# Designing a minibinder against a Nocardia antitoxin

The target was an antitoxin from Nocardia.

Target sequence: MAEISIRELRANLARYINDAQDGDEVIILRDGKPAAALVPLEMVEAFDAAEDEMLARTARQRLAENEPTVSMAEVIADLFGDRK

Starting binder sequence: SERRERIVRLILAYLERQGRRGEPITPEAFRLIMSALRGLFITPRSRRHIRRMERRYEEGREGPLEQTIMLIVFVLKLARQ

Co-folded model of the target and the binder:
């Protein structure tokens, strides 16, 4: 695990990108405190896909429920109702 | 914020109505929804998500149900930030 300053990152950007792609932890410090990390792009993509799949299950569940709905007219009325 | 949560709930209820009825989200409705969301979620990250969804809507060939699920997922994801 590498905990590096912004200055160190700036000076060695390509190296640390390669380290992250190879699975090494790269933590970026700001004022001596952990603030961000470099991660492989495929990890971001996998996280997004997993989140989307979880939320898709939630969306399907909402569609299967007998909850009250609203028309677009009701949405418009609420959004702009106090403008008269 | 209470107003943000209320508006998000209304948008979700409308999207759910359209999905249950098998009706598409019209371009006019989509633009109104996205305009409301742009007013509520103002960070650069939220704006990038909104622009990406706008492009996907214009390019998408999903049927009404899949489009509705896509939009519900987008709104839920936006509201979690």
């Amino acid at each position: 695990m590498a905990e590096i300053s912004i200055r160190e990152l700036r000076a060695n950007l390509a190296r640390y990108i390669n380290d992250a792609q190879d699975g090494d932890e790269v933590i970026i410090l700001r004022d001596g405190k952990p603030a961000a990390a470099l991660v492989p792009l495929e990890m971001v993509e996998a996280f997004d896909a997993a989140e989307d799949e979880m939320l898709a299950r939630t969306a399907r569940q909402r569609l299967a429920e007998n909850e009250p709905t609203v028309s677009m007219a009701e949405v418009i009325a609420d959004l702009f109702g106090d403008r008269k | 914020s209470e107003r943000r949560e209320r508006i998000v709930r209304l948008i979700l209820a409308y999207l759910e109505r359209q999905g249950r009825r098998g009706e598409p989200i019209t371009p006019e409705a989509f633009r109104l929804i996205m305009s409301a969301l742009r007013g509520l979620f103002i960070t650069p990250r939220s704006r990038r998500h909104i622009r990406r969804m706008e492009r996907r809507y214009e390019e998408g060939r999903e049927g009404p149900l899949e489009q509705t699920i896509m939009l519900i997922v987008f709104v839920l994801k936006l509201a979690r930030q």

Every structure and binding outcome here was a computed prediction, with no measurement behind it.

## Mutant 1

The binder received leucine in place of Ala13, serine in place of Arg17, threonine in place of Ile72 and aspartate in place of Lys77. Its predicted hold became far looser, and the starting design remained the running best.

No reliable complex emerged. Lys77 had paired with target Asp52 beside Glu51, so aspartate probably met repulsion. Leucine may also have been too large where Ala13 had lain against target Thr69 and Val70.

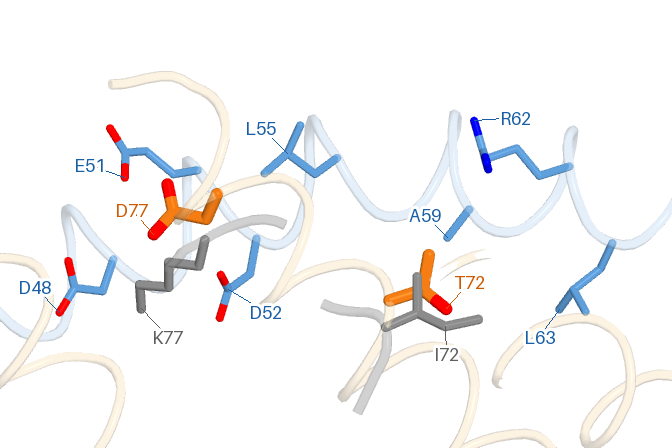
Aspartate in place of Lys77 and threonine in place of Ile72 near target Asp52 and Leu63, with old side chains gray, new ones orange and target residues blue. In every panel, a dashed line is a polar contact in that particular model; the description keeps to bonds found in a majority of the models.

## Mutant 2

With isoleucine in place of Leu10, asparagine in place of Ala29 and alanine in place of Val73, this mutant outperformed the running best in prediction. All three substitutions were kept.

Leu10 had touched target Asp78; branched isoleucine also reached the nonpolar Val70 and Val75. Asn29 met target Met72, which alanine had only grazed. Ala73 retained target Leu55 but gave up Asp52 and Ala56. The added packing plausibly outweighed that loss.

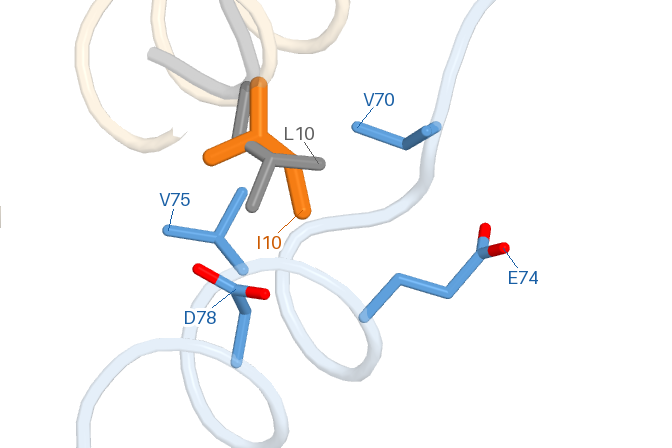
Isoleucine in place of Leu10 near target Val70, Val75 and Asp78.

## Mutant 3

Arginine in place of Ile10, phenylalanine in place of Tyr14 and alanine in place of Asn29 gave a worse predicted binder than the running best.

Arg10 formed a salt bridge with target Asp78 but left Val70 and Val75, while Ala29 drew away from target Met72. Phe14 preserved tyrosine's contacts. The new charge pair apparently did not repay the lost packing.

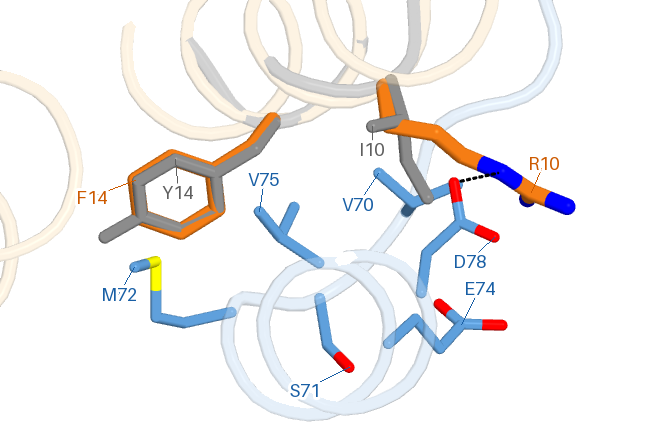
Phenylalanine in place of Tyr14 and arginine in place of Ile10 near target Met72, Val75 and Asp78.

## Mutant 4

The mutant with alanine in place of Arg6, valine in place of both Ile10 and Tyr14, and tyrosine in place of Leu32 was expected to bind less avidly than the running best.

Ala6 lost the salt bridge to target Asp78, and Val10 no longer reached target Val70. Lacking a ring, Val14 kept target Val75 but not Ser71 or Met72. Tyr32 traded target Met72 and Ile76 for Phe80. Uncovering that methionine may have been costly.

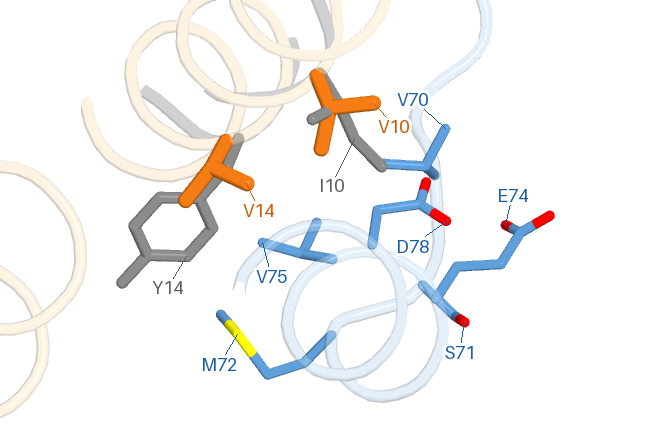
Valine in place of Ile10 and Tyr14 near target Val70, Met72 and Val75.

## Mutant 5

Serine in place of Ile10, valine in place of Ile33 and methionine in place of Ile72 were together predicted to preserve affinity. None was carried forward.

Ser10 lost target Val70 but hydrogen-bonded to Asp78, while binder Arg6 lost its salt bridge there. Val33 still touched target Met72. The binder's longer Met72 added target Arg62 to Ala59 and Leu63. Gains and losses seemingly balanced.

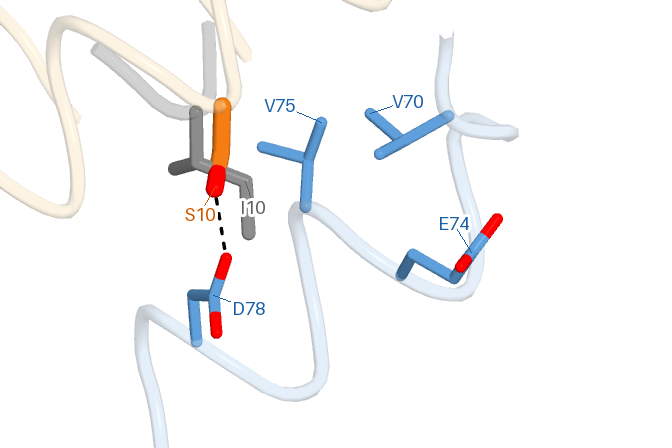
Serine in place of Ile10 near target Val75 and Asp78.

## Mutant 6

The binder received leucine in place of Ile10, isoleucine in place of Thr26, and alanine in place of both Asn29 and Ser46. Its modelled hold loosened, and the running best stood.

Positions 26 and 46 made no lasting target contact before or after. Leu10 lost target Val75, and Ala29 only skimmed target Met72. As in mutant 3, reversing the earlier gains at these two positions accompanied a decline.

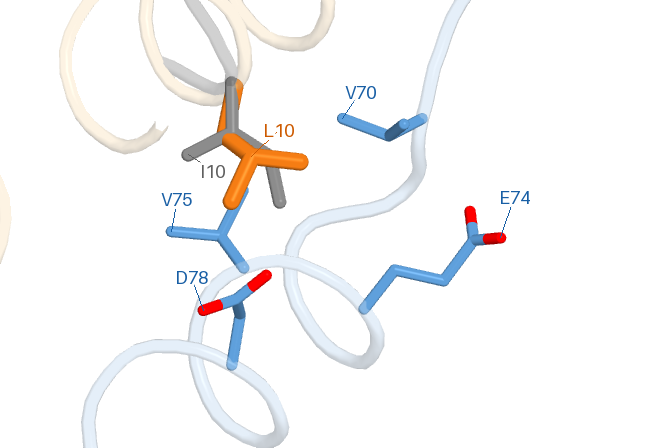
Leucine in place of Ile10 near target Val70, Val75 and Asp78.

## Mutant 7

With phenylalanine in place of Tyr14, leucine in place of Ile33, tyrosine in place of Arg48 and leucine in place of Lys77, this mutant surpassed the running best in prediction. All four substitutions were kept.

Phe14 and Leu33 preserved their predecessors' contacts. Unlike the arginine, Tyr48 in the third helix lay against target Asp48 and hydrogen-bonded to it, and nearby binder Arg52 gained salt bridges to target Asp48 and Asp52. Leu77 still covered target Glu51 and Leu55, though the salt bridges from binder positions 77 and 80 disappeared. Recruiting the third helix was the likeliest benefit.

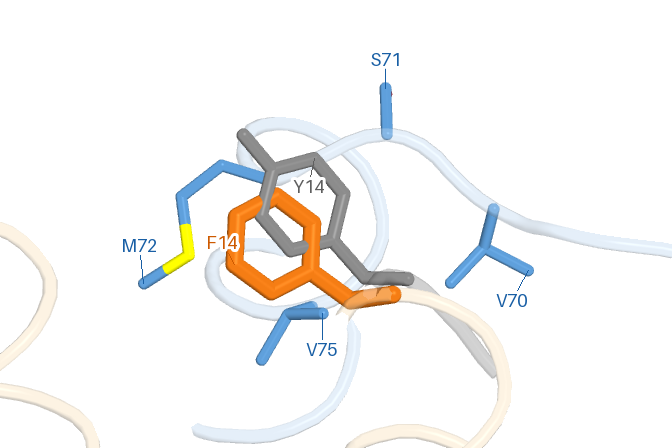
Phenylalanine in place of Tyr14 near target Ser71, Met72 and Val75.

## Mutant 8

Leucine in place of Ile10, tryptophan in place of Phe14, and proline in place of both Gly19 and Leu32 gave a poorer predicted binder than the running best.

Leu10 and the bulkier Trp14 both lost target Val75. Pro19 gained target Leu63, but Pro32 left target Met72. Proline lacks a backbone hydrogen-bond donor, so it may also have strained both helices.

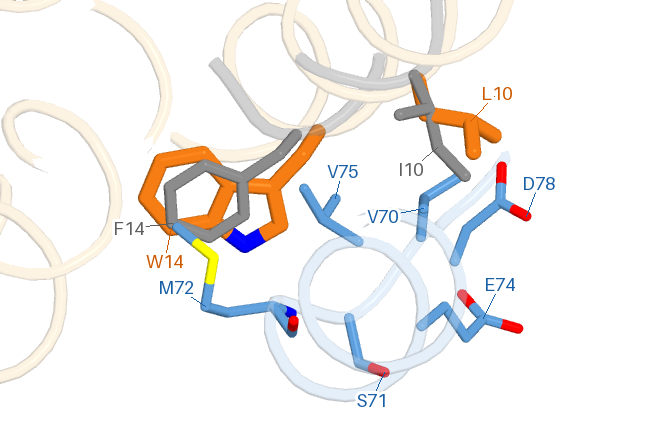
Tryptophan in place of Phe14 and leucine in place of Ile10 near target Met72 and Val75.

## Mutant 9

The mutant with tyrosine in place of Arg3, leucine in place of Ile10, valine in place of Glu16 and lysine in place of Leu77 was expected to bind about as well as the running best, which stayed.

Lys77 formed salt bridges with target Asp48, Glu51 and Asp52, but binder Tyr48 lost its contacts, suggesting alternative ways of engaging one acidic patch. Val16 exchanged the salt bridge to target Arg62 for packing against Thr69. Leu10 lost target Val75, and Tyr3 only brushed the target.

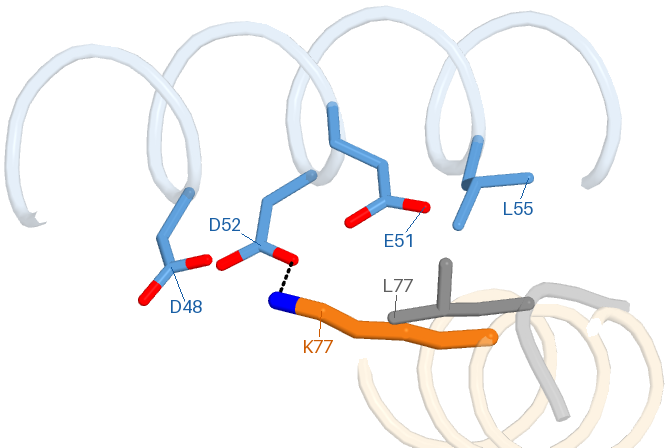
Lysine in place of Leu77 near target Asp48, Glu51 and Asp52.

## Mutant 10

Histidine in place of Ala13, methionine in place of Phe14, lysine in place of Tyr48 and tyrosine in place of Leu77 were predicted to reduce affinity greatly. The running best stood.

The complex could not be modelled confidently, so causes were uncertain. As in mutant 1, a large residue had replaced Ala13 against the target loop at Thr69 and Val70, suggesting crowding. The ring that had covered target Met72 and Val75 was also gone.

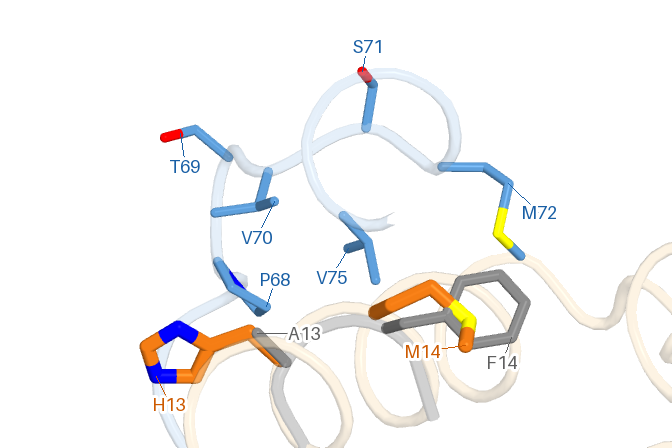
Methionine in place of Phe14 and histidine in place of Ala13 near target Thr69, Val70 and Met72.

## Mutant 11

The binder received valine in place of Ile10, lysine in place of both Glu16 and Arg20, and phenylalanine in place of Ile72. Its computed hold was neither tighter nor looser, and nothing was kept.

Arg20's branched head had hydrogen-bonded to the backbone of target Arg62, Leu63, Glu65 and Glu67; lysine retained only Glu65. Lys16 perhaps compensated, bonding to the target Arg62 backbone and pairing with Glu67. Phe72 added packing against target Arg62, while Val10 lost target Val70.

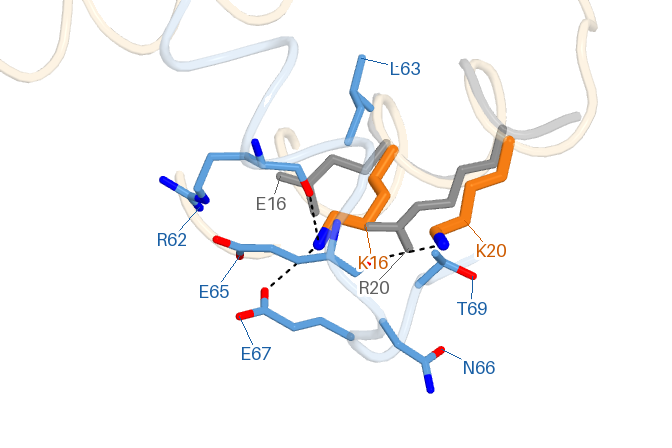
Lysine in place of Glu16 and Arg20 near target Arg62, Glu65 and Glu67.

## Mutant 12

With valine in place of Leu12, tyrosine in place of Gly19, isoleucine in place of Arg20 and phenylalanine in place of Ile69, this mutant fell short of the running best in prediction.

Tyr19 gained target Leu63, Phe69 added target Ala59, and Val12 changed little. Isoleucine's side chain, however, could not replace Arg20's hydrogen bonds to the target backbone, a loss that probably outweighed the extra packing.

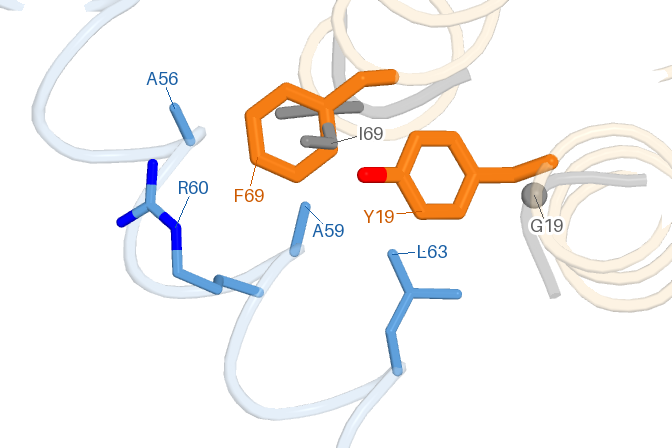
Phenylalanine in place of Ile69 and tyrosine in place of Gly19 near target Ala59 and Leu63.

## Mutant 13

Methionine in place of Leu12, glutamine in place of Asn29 and methionine in place of Ile69 gave a far worse predicted binder than the running best.

Met12 gained target Arg62, Gln29 still touched target Met72, and Met69 kept target Arg60 and Leu63 but lost Ala56. These modest shifts did not explain so large a decline.

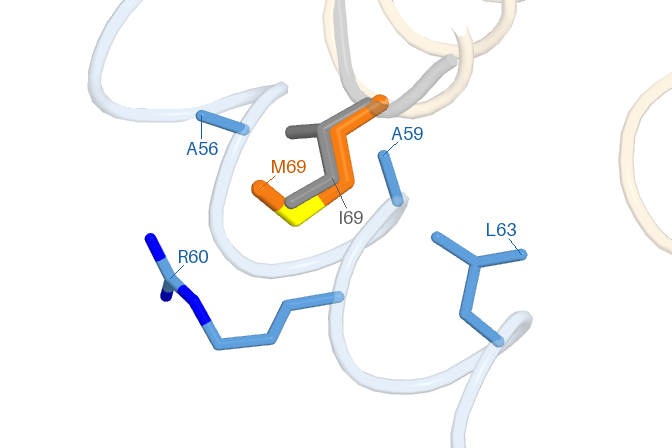
Methionine in place of Ile69 near target Ala56, Arg60 and Leu63.

## Mutant 14

The mutant with tryptophan in place of Arg3, valine in place of Arg20, and tyrosine in place of both Arg56 and Arg80 was expected to bind less avidly than the running best.

Val20 forfeited the backbone hydrogen bonds, echoing mutant 12, and Tyr56 lost a salt bridge to target Asp52. Trp3 found no partner. Tyr80 settled against target Leu55, apparently too small a compensation.

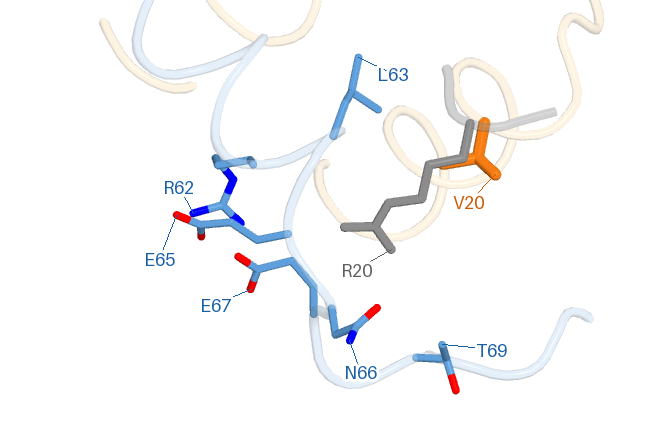
Valine in place of Arg20 near target Leu63, Glu65 and Glu67.

## Mutant 15

Glutamate in place of Arg9, valine in place of Glu16, methionine in place of Ile72 and tyrosine in place of Leu76 were predicted to enhance affinity. This mutant became the running best.

Glu9 took over the salt bridge to target Arg62, while Val16 packed against Arg62, Leu63 and Thr69. Binder Met72 also reached that arginine. Leu76 had touched only target Thr58, whereas tyrosine's ring spanned Leu55, Thr58 and Ala59. Val16 and Met72 had each appeared in neutral mutants, which hinted at Glu9, Tyr76 or the combination as the source of the gain.

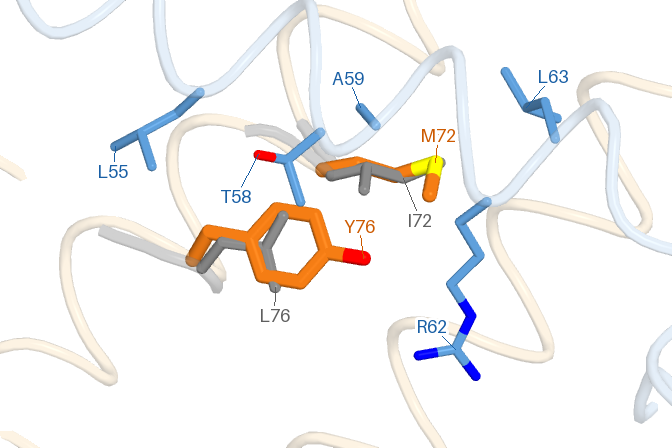
Tyrosine in place of Leu76 and methionine in place of Ile72 near target Leu55, Ala59 and Arg62.

## Mutant 16

The binder received phenylalanine in place of both Asn29 and Leu77, aspartate in place of Ile69 and valine in place of Ala73. Its predicted hold became far looser, and the running best stood.

No dependable binding arrangement was found. Aspartate put a charge where isoleucine had covered target Ala56, Arg60 and Leu63, a mostly nonpolar contact. The three larger side chains may also have crowded the interface.

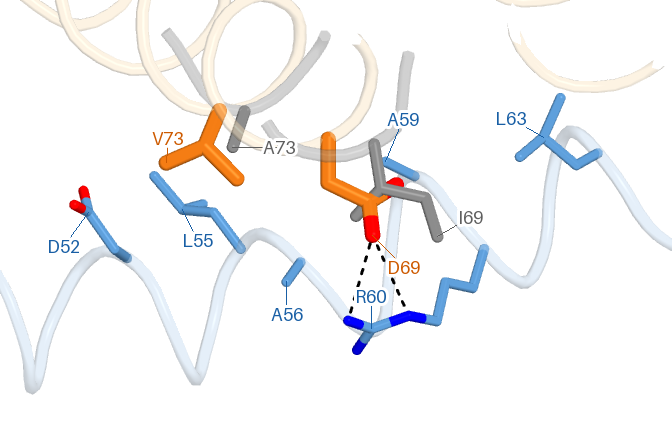
Valine in place of Ala73 and aspartate in place of Ile69 near target Leu55, Ala56 and Leu63.

## Mutant 17

With methionine in place of Arg3, glutamate in place of both Arg6 and Arg17, and phenylalanine in place of Leu77, this mutant fell far below the running best in prediction.

Glu6 lost the salt bridge to target Asp78. Glu17 hydrogen-bonded to target Thr69 but left Ser71, and Met3 stayed unengaged. Phe77 kept leucine's contacts, yet binder Tyr48 lost target Asp48. Reversing two charges near acidic target residues plausibly contributed.

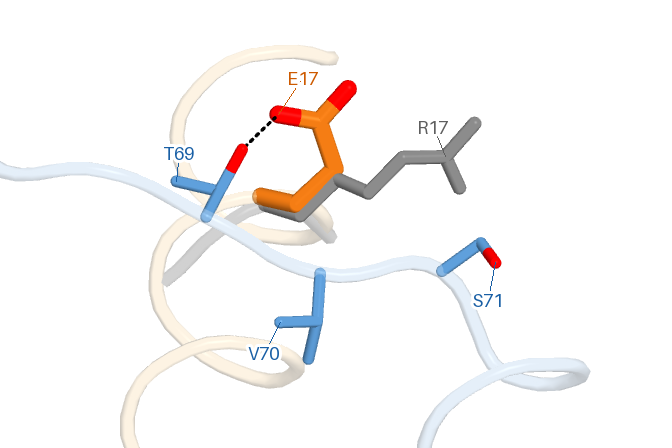
Glutamate in place of Arg17 near target Thr69 and Ser71.

## Mutant 18

Valine in place of Ile7, leucine in place of Tyr48, lysine in place of Leu65 and serine in place of Ala73 gave a weaker predicted binder than the running best.

Val7 kept target Leu79, Lys65 gained target Leu63, and Ser73 hydrogen-bonded to the target Ala56 backbone. However, Leu48 lost target Asp48, and binder Arg52's salt bridges vanished too. Releasing the acidic patch probably dominated.

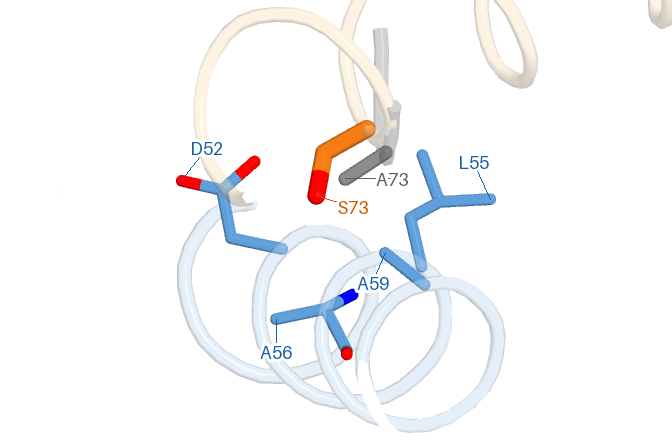
Serine in place of Ala73 near target Leu55 and Ala56.

## Mutant 19

The mutant with serine in place of Ala13, glutamate in place of Arg52, tryptophan in place of Phe74 and leucine in place of Tyr76 was expected to bind far less avidly than the running best.

Glu52, probably repelled, left target Asp48 and Asp52, and binder Tyr48 also disengaged. Leu76 lost target Leu55 and Ala59, while Trp74 made no lasting contact. Ser13 hydrogen-bonded to the target Val70 backbone but lost Thr69.

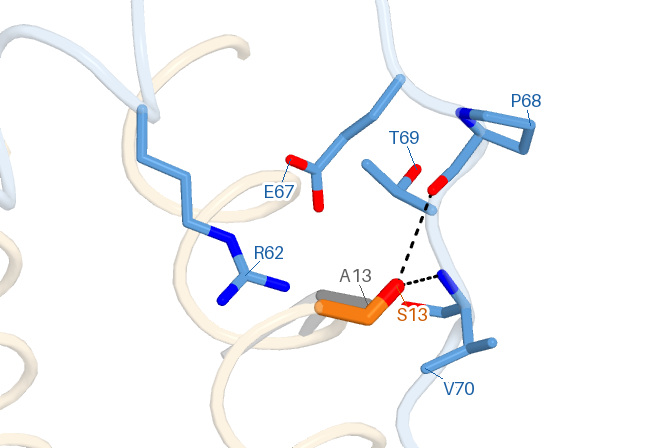
Serine in place of Ala13 near target Thr69 and Val70.

## The final design

Mutant 15, which included the substitutions of mutants 2 and 7, was the best overall. It was predicted to bind far better than the starting design, with a confidently modelled interface.

Final binder sequence: SERRERIVEIILAFLVRQGRRGEPITPENFRLLMSALRGLFITPRSRYHIRRMERRYEEGREGPLEQTIMLMAFVYLLARQ

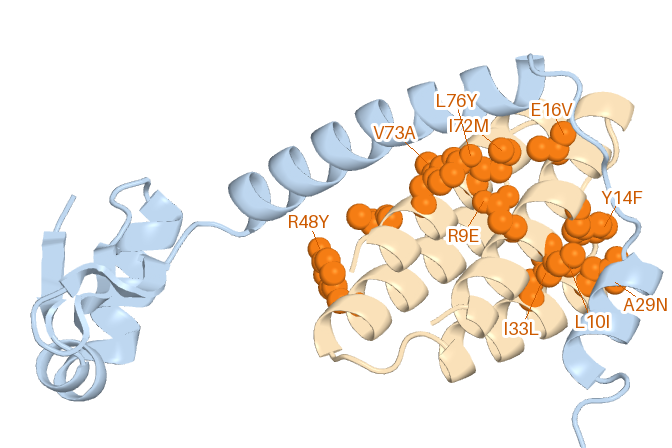
The final complex, with the target pale blue, the binder pale orange and side chains differing from the start as orange spheres.

## What the target wanted from a binder

Since substitutions always came in groups, individual preferences remained inferences. Around target Val70, Met72, Val75 and Leu79, the predictions favored close packing from binder Ile7, Ile10, Asn29, Leu32 and Leu33, with a single aromatic ring at 14. Position 10 tolerated some variation. Against the target loop they favored little alanine at 13 and arginines at 17 and 20, the latter donating hydrogen bonds to the backbone.

Along the target helix from Leu55 to Leu63, the favored binder residues were isoleucine at 69, a sizeable nonpolar residue at 72, alanine at 73 and tyrosine at 76, with Glu9 pairing with target Arg62. Target Asp48, Glu51 and Asp52 suited binder Tyr48, Arg52 and Arg80, with leucine or lysine at 77.

The predictions disfavored acidic residues at binder positions 6, 17, 52, 69 and 77, bulk at 13, aromatic rings at 77, nonpolar residues at 20 and prolines within the helices.